# Fitting a helical minibinder to a Blochmannia sulfurtransferase

A surface that mixes oily and charged groups poses a double problem: a partner must cover the former without stranding the latter away from water. The site on this Blochmannia sulfurtransferase was such a surface, with aromatic rings and methionines lying among lysines, glutamates and glutamines.

Target sequence: MNQDKTNIITDLNGYLINTQDWNEKIAIKLAQSEGIILNSIHWKIIYFVRMFYQEYSMFPKIQTLINIIATQHNQKKGNSRYLIQLFPKKSVAQQIAKIAGLPKPKKCL

The starting minibinder had 67 residues and three helices.

Starting sequence: SSEEELKEELKKILKEFTSEFKRIMREFAKEGGGDEPEKKFFKKFAKMSDAELYKKFQRDFPRPFDQ

Predicted starting complex, target first:
């Protein structure tokens, strides 16, 4: 496979080819290619989805991510607007999966 | 130097993540329910001690900044 020479190997859609190569430096570069500068809330989402995927080989439901963000704002109810502000491109799940070095999420989840 | 600043910030974020997620997992694990993956995840992590959870993060998130 021919990838760019900046030490990141992704497919043509920007998904990391070998998820075992993921680290925080790579996540920053993947986020930059998505137009995102990662903050502490971004990192908490990234760590959560990676840990969940390690346990179940599944991407978590978006409502769970919304609820996690709500606790970061000391609120019991989430608002999807906060998640979209963090990950503004269409298909928030795909954007998160790219940055977290996970496979493309299946649409039916 | 900016790499060392990044390492220090990531250590703080991981510590905050561990503390906050454990609390959230405990709150959500008390909900009854089925075997949905999120509920199983919450129940599993709610049972972990702080030391067990910290060790799990060290094994499951290899760190380039010290490794």
């Amino acid at each position: 496979m021919n990838q760019d020479k900046t030490n990141i190997i992704t497919d043509l859609n920007g998904y990391l080819i070998n998820t075992q190569d993921w680290n925080e430096k790579i996540a920053i570069k993947l986020a930059q290619s998505e137009g995102i500068i990662l903050n502490s809330i971004h990192w908490k989402i990234i760590y959560f989805v990676r840990m969940f995927y390690q346990e179940y080989s599944m991407f978590p439901k978006i409502q769970t991510l919304i609820n996690i963000i709500a606790t970061q704002h000391n609120q019991k109810k989430g608002n999807s607007r906060y998640l979209i502000q963090l990950f503004p491109k269409k298909s928030v799940a795909q954007q998160i999966a790219k940055i977290a070095g996970l496979p493309k999420p299946k649409k039916c989840l | 130097s900016s790499e060392e600043e990044l390492k220090e910030e990531l250590k703080k974020i991981l510590k905050e993540f561990t503390s906050e997620f454990k609390r959230i997992m405990r709150e959500f694990a008390k909900e009854g329910g089925g075997d949905e993956p999120e509920k199983k995840f919450f129940k599993k992590f709610a049972k972990m001690s702080d030391a067990e959870l910290y060790k799990k993060f060290q094994r499951d998130f290899p760190r380039p900044f010290d490794q």

All structures and outcomes described here were computed rather than measured, and real binding may differ. Each candidate was made by editing the working design, the best binder up to that point, and was compared with it.

## 1. Methionine in place of Asp60

Asp60, in the binder's third helix, rested against target Gln54 and shared a backbone hydrogen bond with it. With methionine introduced, the predicted verdict for binding was no change. Methionine touched target Met51 as well as Gln54, but the hydrogen bond disappeared, as did binder Glu20's salt bridge to target Lys44. Gains and losses may have cancelled.

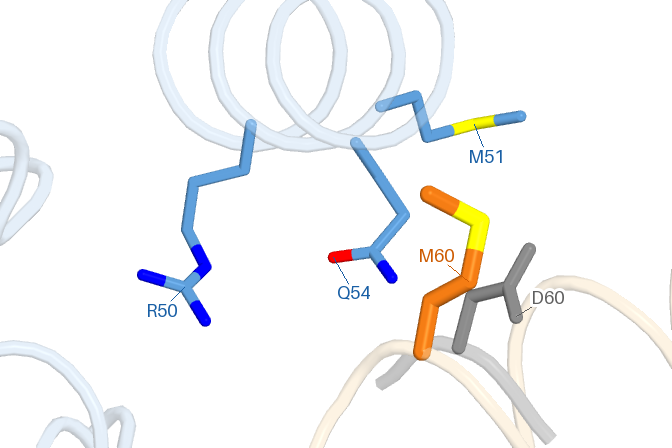
Methionine (orange) in place of Asp60 (gray), with target Arg50, Met51 and Gln54 in blue. In every panel, a dashed line is a polar contact in that particular model; the discussion ignores those that don't recur across predictions.

## 2. Glutamate in place of Lys40

Lys40, in the second helix, only grazed target Tyr56. The binder was altered to carry glutamate there, and its modelled grip stayed much as it was. Glutamate made equally scant contact, suggesting that charge mattered little at this fringe position.

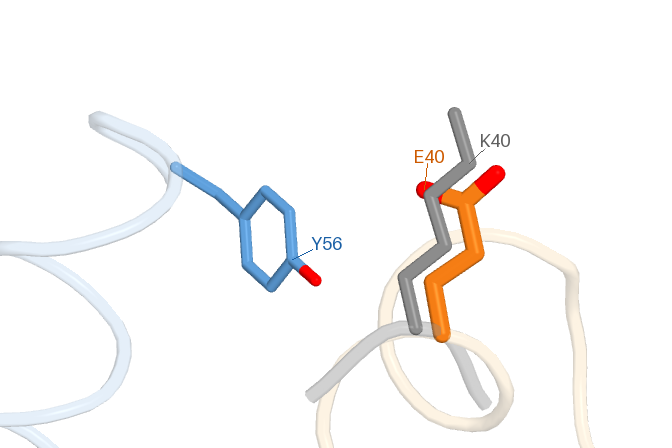
Glutamate in place of Lys40, beside target Tyr56.

## 3. Histidine in place of Pro64

Pro64, in the binder's closing loop, lay against target Asn23. The prediction for histidine, in short: likely no change. Its ring met target Glu24 and formed a hydrogen bond, perhaps offset by the loss of binder Glu16's salt bridge to target Lys44.

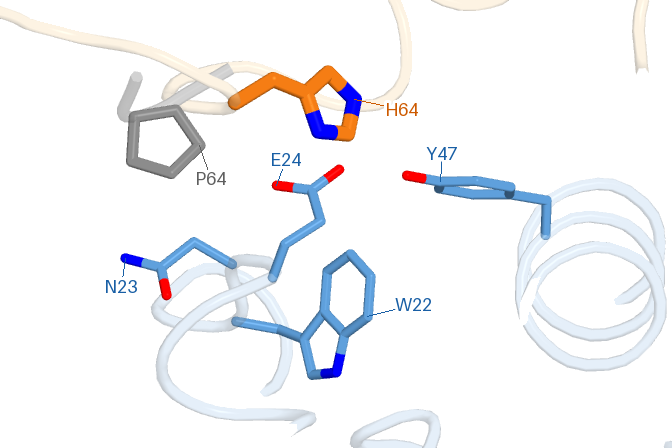
Histidine in place of Pro64, near target Trp22, Asn23, Glu24 and Tyr47.

## 4. Arginine in place of Phe65

The next loop residue, Phe65, just brushed target Glu24. When arginine was introduced, the computed verdict was no appreciable change. Despite its positive charge, arginine found no lasting partner. Salt bridges from binder Glu16 and Lys56 also lapsed, which suggested that neither was essential.

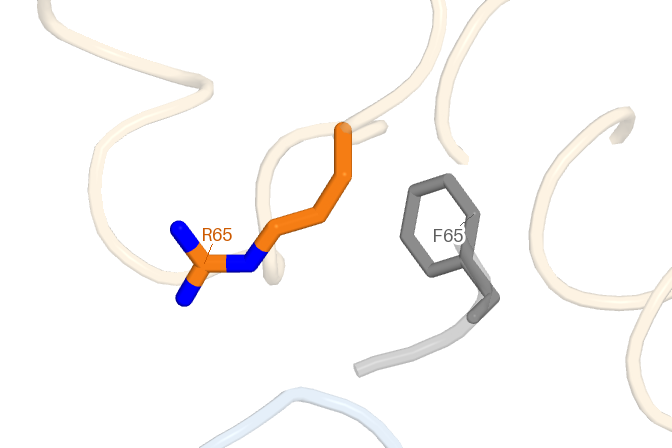
Arginine in place of Phe65, with the old binder superimposed on the new pose and no target residue near enough to draw.

## 5. Serine in place of Glu20

Glu20, in the first helix, formed a salt bridge with target Lys44 and a hydrogen bond with target Gln72. Giving the binder serine left its predicted grip about the same. Serine kept the hydrogen bond, and binder Ile24 reached target Ile68, possibly making up for the missing charge pair.

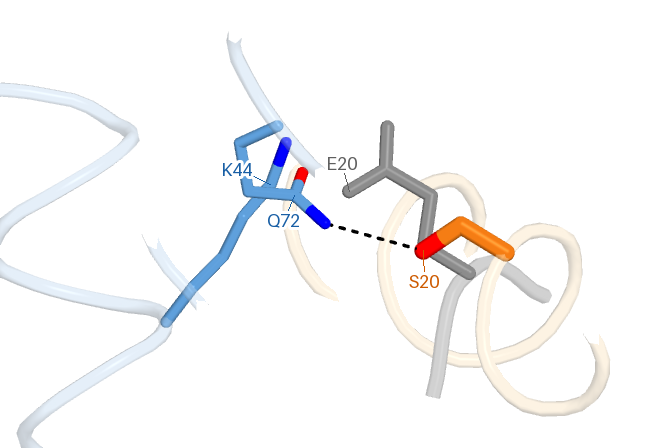
Serine in place of Glu20, with target Lys44 and Gln72.

## 6. Proline in place of Phe57

Phe57, in the third helix, leaned on target Met51. The forecast for proline: likely worse binding. The candidate could not be placed on the target with confidence. Proline lacks both an aromatic ring and the amide hydrogen that a helix relies on, so it may have disturbed contact and fold together. The starting binder remained the working design.

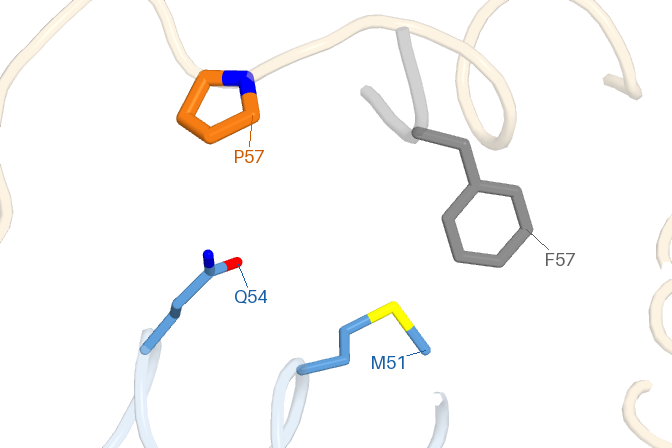
Proline in place of Phe57, overlaid on the earlier design's pose beside target Met51 and Gln54.

## 7. Lysine in place of Pro37

Pro37, early in the second helix, sat against target Tyr56 and Met58. With lysine introduced, the expected verdict for binding was no change. Lysine retained only Met58, while binder Glu38 gained a hydrogen bond to target Thr64, apparently an even trade.

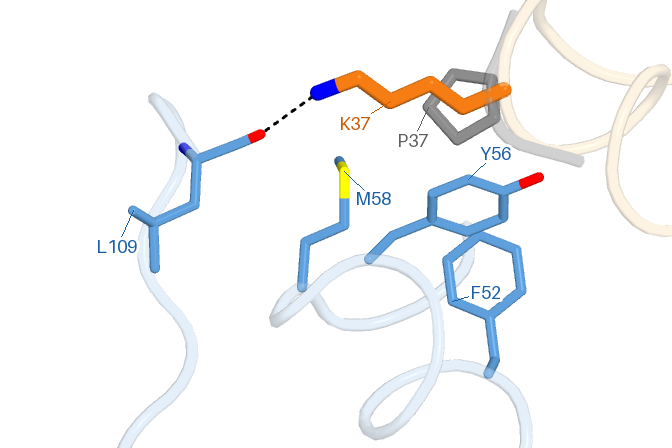
Lysine in place of Pro37, near target Phe52, Tyr56 and Met58.

## 8. Valine in place of Phe61

Phe61, just past the third helix, contacted target Arg50 and Met51. The binder was trimmed to valine here, and its computed hold was essentially maintained. Valine met target Trp22 and Tyr47 instead, so the loop seemed able to find other nonpolar partners.

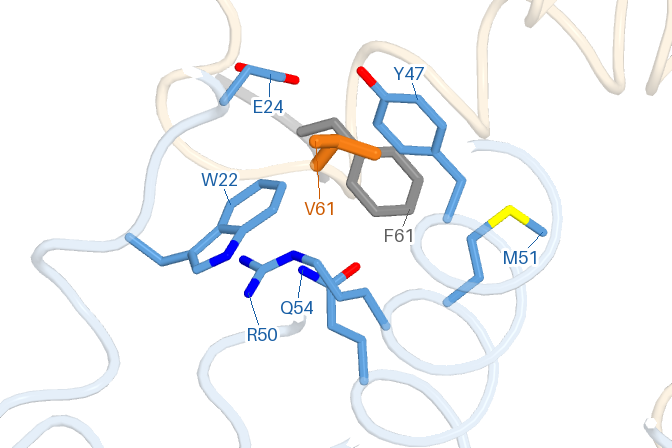
Valine in place of Phe61, with target residues including Trp22, Tyr47, Arg50 and Met51.

## 9. Glutamate in place of Phe61

The same ring against target Arg50 and Met51 was next exchanged for a carboxylate. The short prediction: likely no change. Glutamate made no persistent contact, and binder Asp60 let go of target Gln54. This stretch of the binder probably contributed little, and the working design was still unedited.

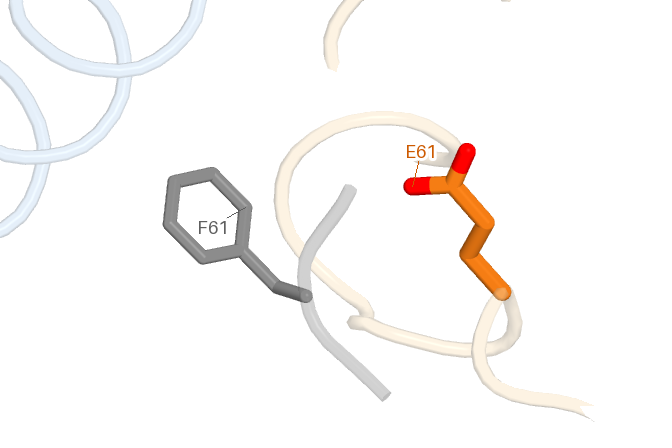
Glutamate in place of Phe61, with the old binder superimposed on the new pose and no target residue within drawing range.

## 10. Alanine in place of Glu27, methionine in place of Asp60, proline in place of Arg63

Glu27, in the first helix, had no regular partner; Asp60 touched target Gln54; and loop residue Arg63 formed a salt bridge with target Glu24. With all three edits introduced, the predicted verdict for binding was improvement, and this became the working design.

Of the new residues, only Met60 engaged the target, at Met51 and Gln54. Yet that edit had been neutral alone, so the gain presumably required one or both of the others. The contacts did not explain it.

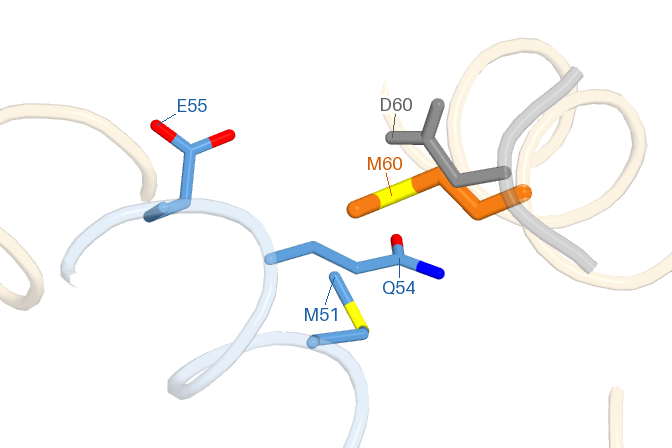
Methionine in place of Asp60, with target Met51, Gln54 and Glu55.

## 11. Leucine in place of Glu31

Glu31, late in the first helix, had no consistent contact with the target. The binder received leucine there, and its modelled grip was tightened. The edit was kept. Leucine found no steady partner either, although binder Ile24 now touched target Gln72. The benefit may have been indirect, through removal of a charge or leucine's liking for helices.

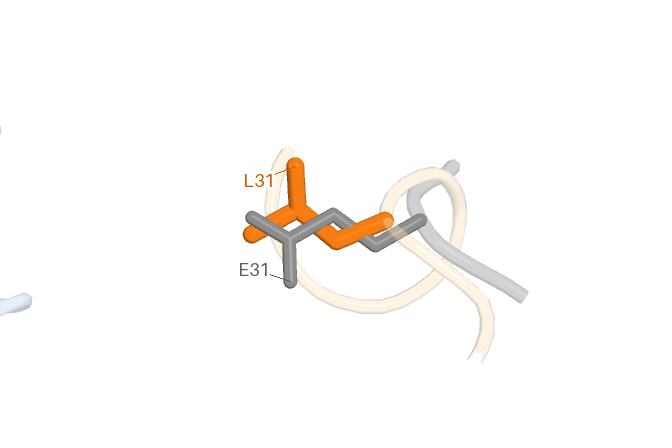
Leucine in place of Glu31, with no target residue close enough to show.

## 12. Aspartate in place of Glu3, glycine in place of Lys40, methionine in place of Phe45

In the first helix, Glu3 paired with target Lys25. In the second, Lys40 skimmed target Tyr56 and Phe45 covered target Met51 and Glu55. The prediction for the trio: likely worse binding. It was set aside.

Asp3 and Gly40 preserved the old contacts, but Met45 and binder Phe61 both lacked contact with target Met51. Thinner cover there, or a helix made floppier by glycine, could have been responsible.

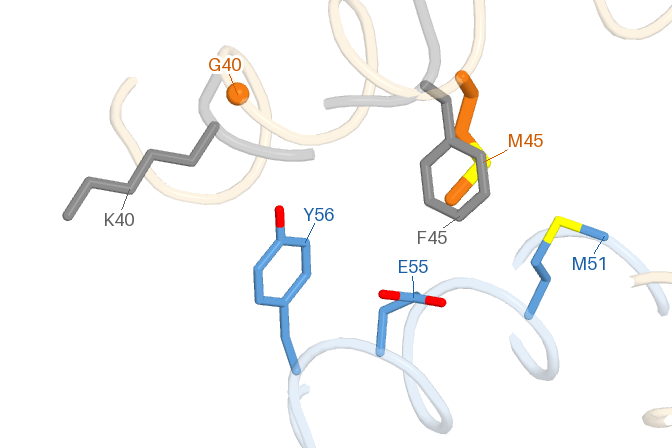
Methionine in place of Phe45 and glycine in place of Lys40, with target Met51, Glu55 and Tyr56.

## 13. Alanine in place of Pro37

In the working design, Pro37 now touched only target Met58. With alanine introduced, the computed verdict was no change, and proline stayed. Alanine reached target Tyr56 as well as Met58, and binder Met25 met target Phe48. As with lysine earlier, proline's ring appeared dispensable.

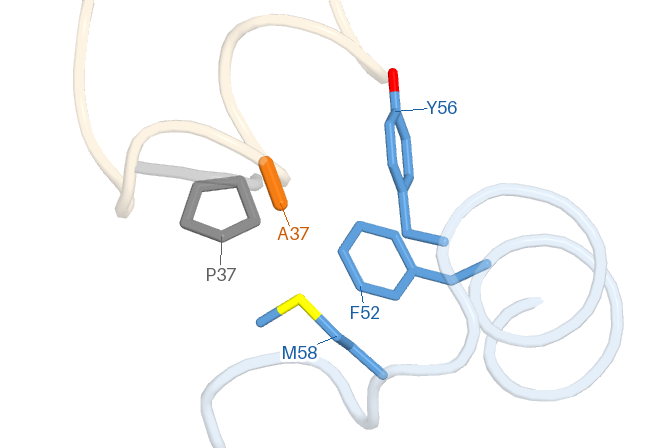
Alanine in place of Pro37, beside target Phe52, Tyr56 and Met58.

## 14. Glutamate in place of Ile13, tryptophan in place of Phe17, arginine in place of Lys44

Along the first helix, Ile13 lay on target Ser40 and Trp43, and Phe17 on target Lys44, Tyr47 and Phe48. The binder's own Lys44, in the second helix, paired with target Glu55. The binder was altered at all three, and its predicted grip was greatly loosened.

No reliable bound arrangement emerged, and the edits were dropped. A partly buried carboxylate or an oversized indole seemed likelier causes than arginine, which conserved the charge, but none was tested alone.

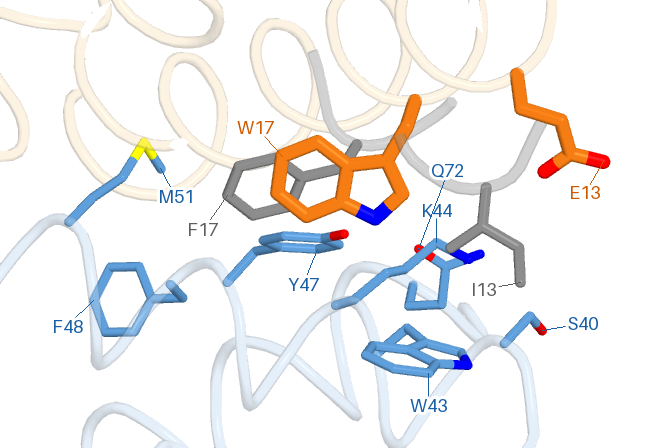
Tryptophan in place of Phe17 and glutamate in place of Ile13, near target Ser40, Trp43, Lys44, Tyr47 and Phe48.

## 15. Leucine in place of Phe41 and of Phe61, glutamine in place of Phe65

Phe41, in the second helix, nestled among target Phe48, Met51, Phe52, Glu55 and Tyr56. In the loop, Phe61 now touched target Tyr47 and Met51, and Phe65 touched target Lys25. The forecast, briefly: likely much worse binding. The working design stood.

Leu41 reached only target Phe52 and Tyr56, both loop positions largely disengaged, and binder Glu38 no longer rested on target Phe52 and Thr64. Since the loop positions had tolerated other edits, an underfilled pocket around Leu41 was the leading, though unproven, explanation.

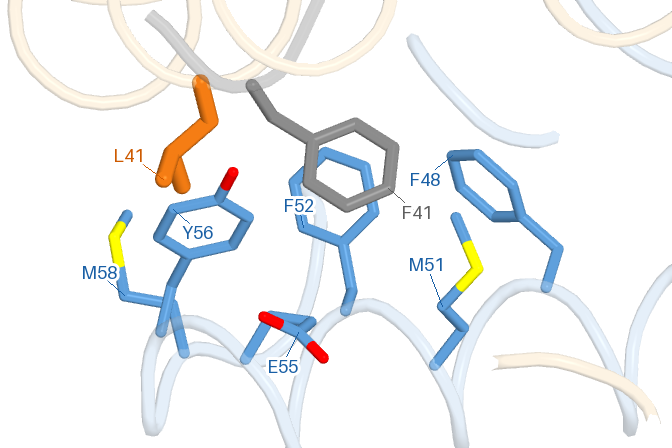
Leucine in place of Phe41, among target Phe48, Met51, Phe52, Glu55 and Tyr56.

## 16. Tyrosine in place of Phe45

Phe45 lay across target Met51 and Glu55, where nonpolar surface met charge. With tyrosine introduced, the predicted verdict for binding was improvement, and the edit joined the working design. Tyrosine kept both contacts and added a hydrogen bond to target Glu55. A ring tipped with a hydroxyl probably suited both sides of this boundary.

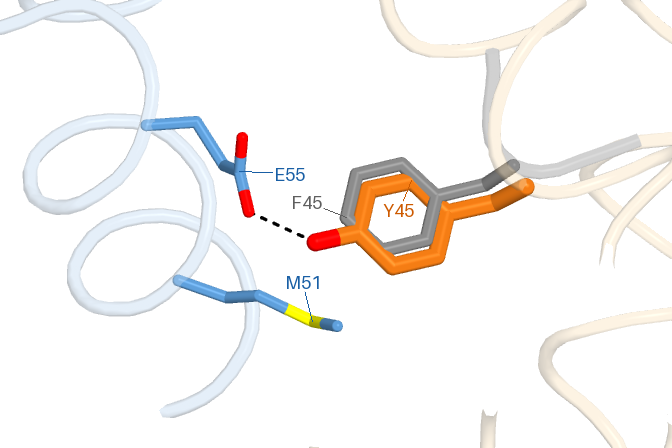
Tyrosine in place of Phe45, with target Met51 and Glu55.

## 17. Leucine in place of Phe28

Phe28, in the first helix, pressed against target Asn67 and Ile68. The binder was altered to leucine there, and its modelled grip was greatly tightened. The edit was retained.

Leucine kept the same partners, while binder Ile13 gained target Lys44 and binder Ile24 gained target Ile68 and Thr71. The smaller side chain may have let the helix settle more snugly, outweighing a lost backbone hydrogen bond between binder Phe41 and target Tyr56.

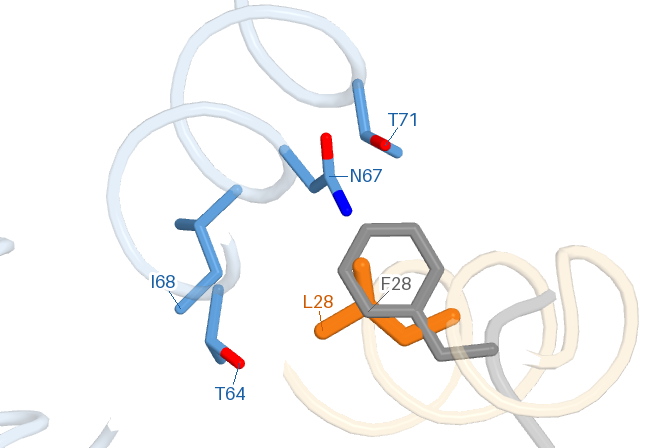
Leucine in place of Phe28, with target Thr64, Asn67, Ile68 and Thr71.

## What the predictions favored

Candidate 17 was the best overall, with a confidently modelled interface and far better predicted binding than the start. It carried Ala27, Leu28, Leu31, Tyr45, Met60 and Pro63.

Final sequence: SSEEELKEELKKILKEFTSEFKRIMRALAKLGGGDEPEKKFFKKYAKMSDAELYKKFQRMFPPPFDQ

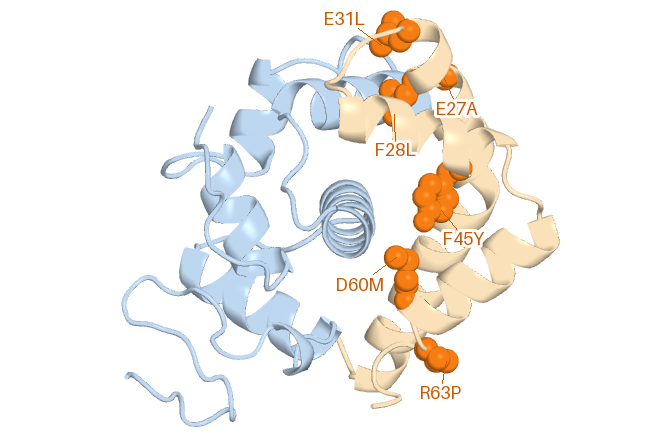
The final complex, with the target pale blue, the binder pale orange and side chains that differ from the start as orange spheres.

The predictions favored a continuous nonpolar face on the binder's first helix. Leu10, Ile13, Leu14, Phe17 and Phe21 covered target Trp43, Tyr47 and Phe48, while binder Ile24, Leu28 and Leu31 met the target's stretch from Asn67 to Gln72. Fit seemed to count for more than bulk, with leucine much preferred to phenylalanine at position 28.

Around target Met51, the favored binder side chains were aromatic: Phe41 filling the pocket, Phe57 alongside, and Tyr45 offering a hydrogen bond to target Glu55. Polar residues bordered this core, including binder Glu38, hydrogen-bonded to target Lys61 and Thr64. Single edits at binder positions 20, 37, 40, 60, 61, 64 and 65 made little difference.

The predictions argued against proline at helical position 57. Less certainly, because the edits came in groups, they also argued against charge at 13, extra bulk at 17, glycine at 40, and giving up the aromatic ring at 41 or 45.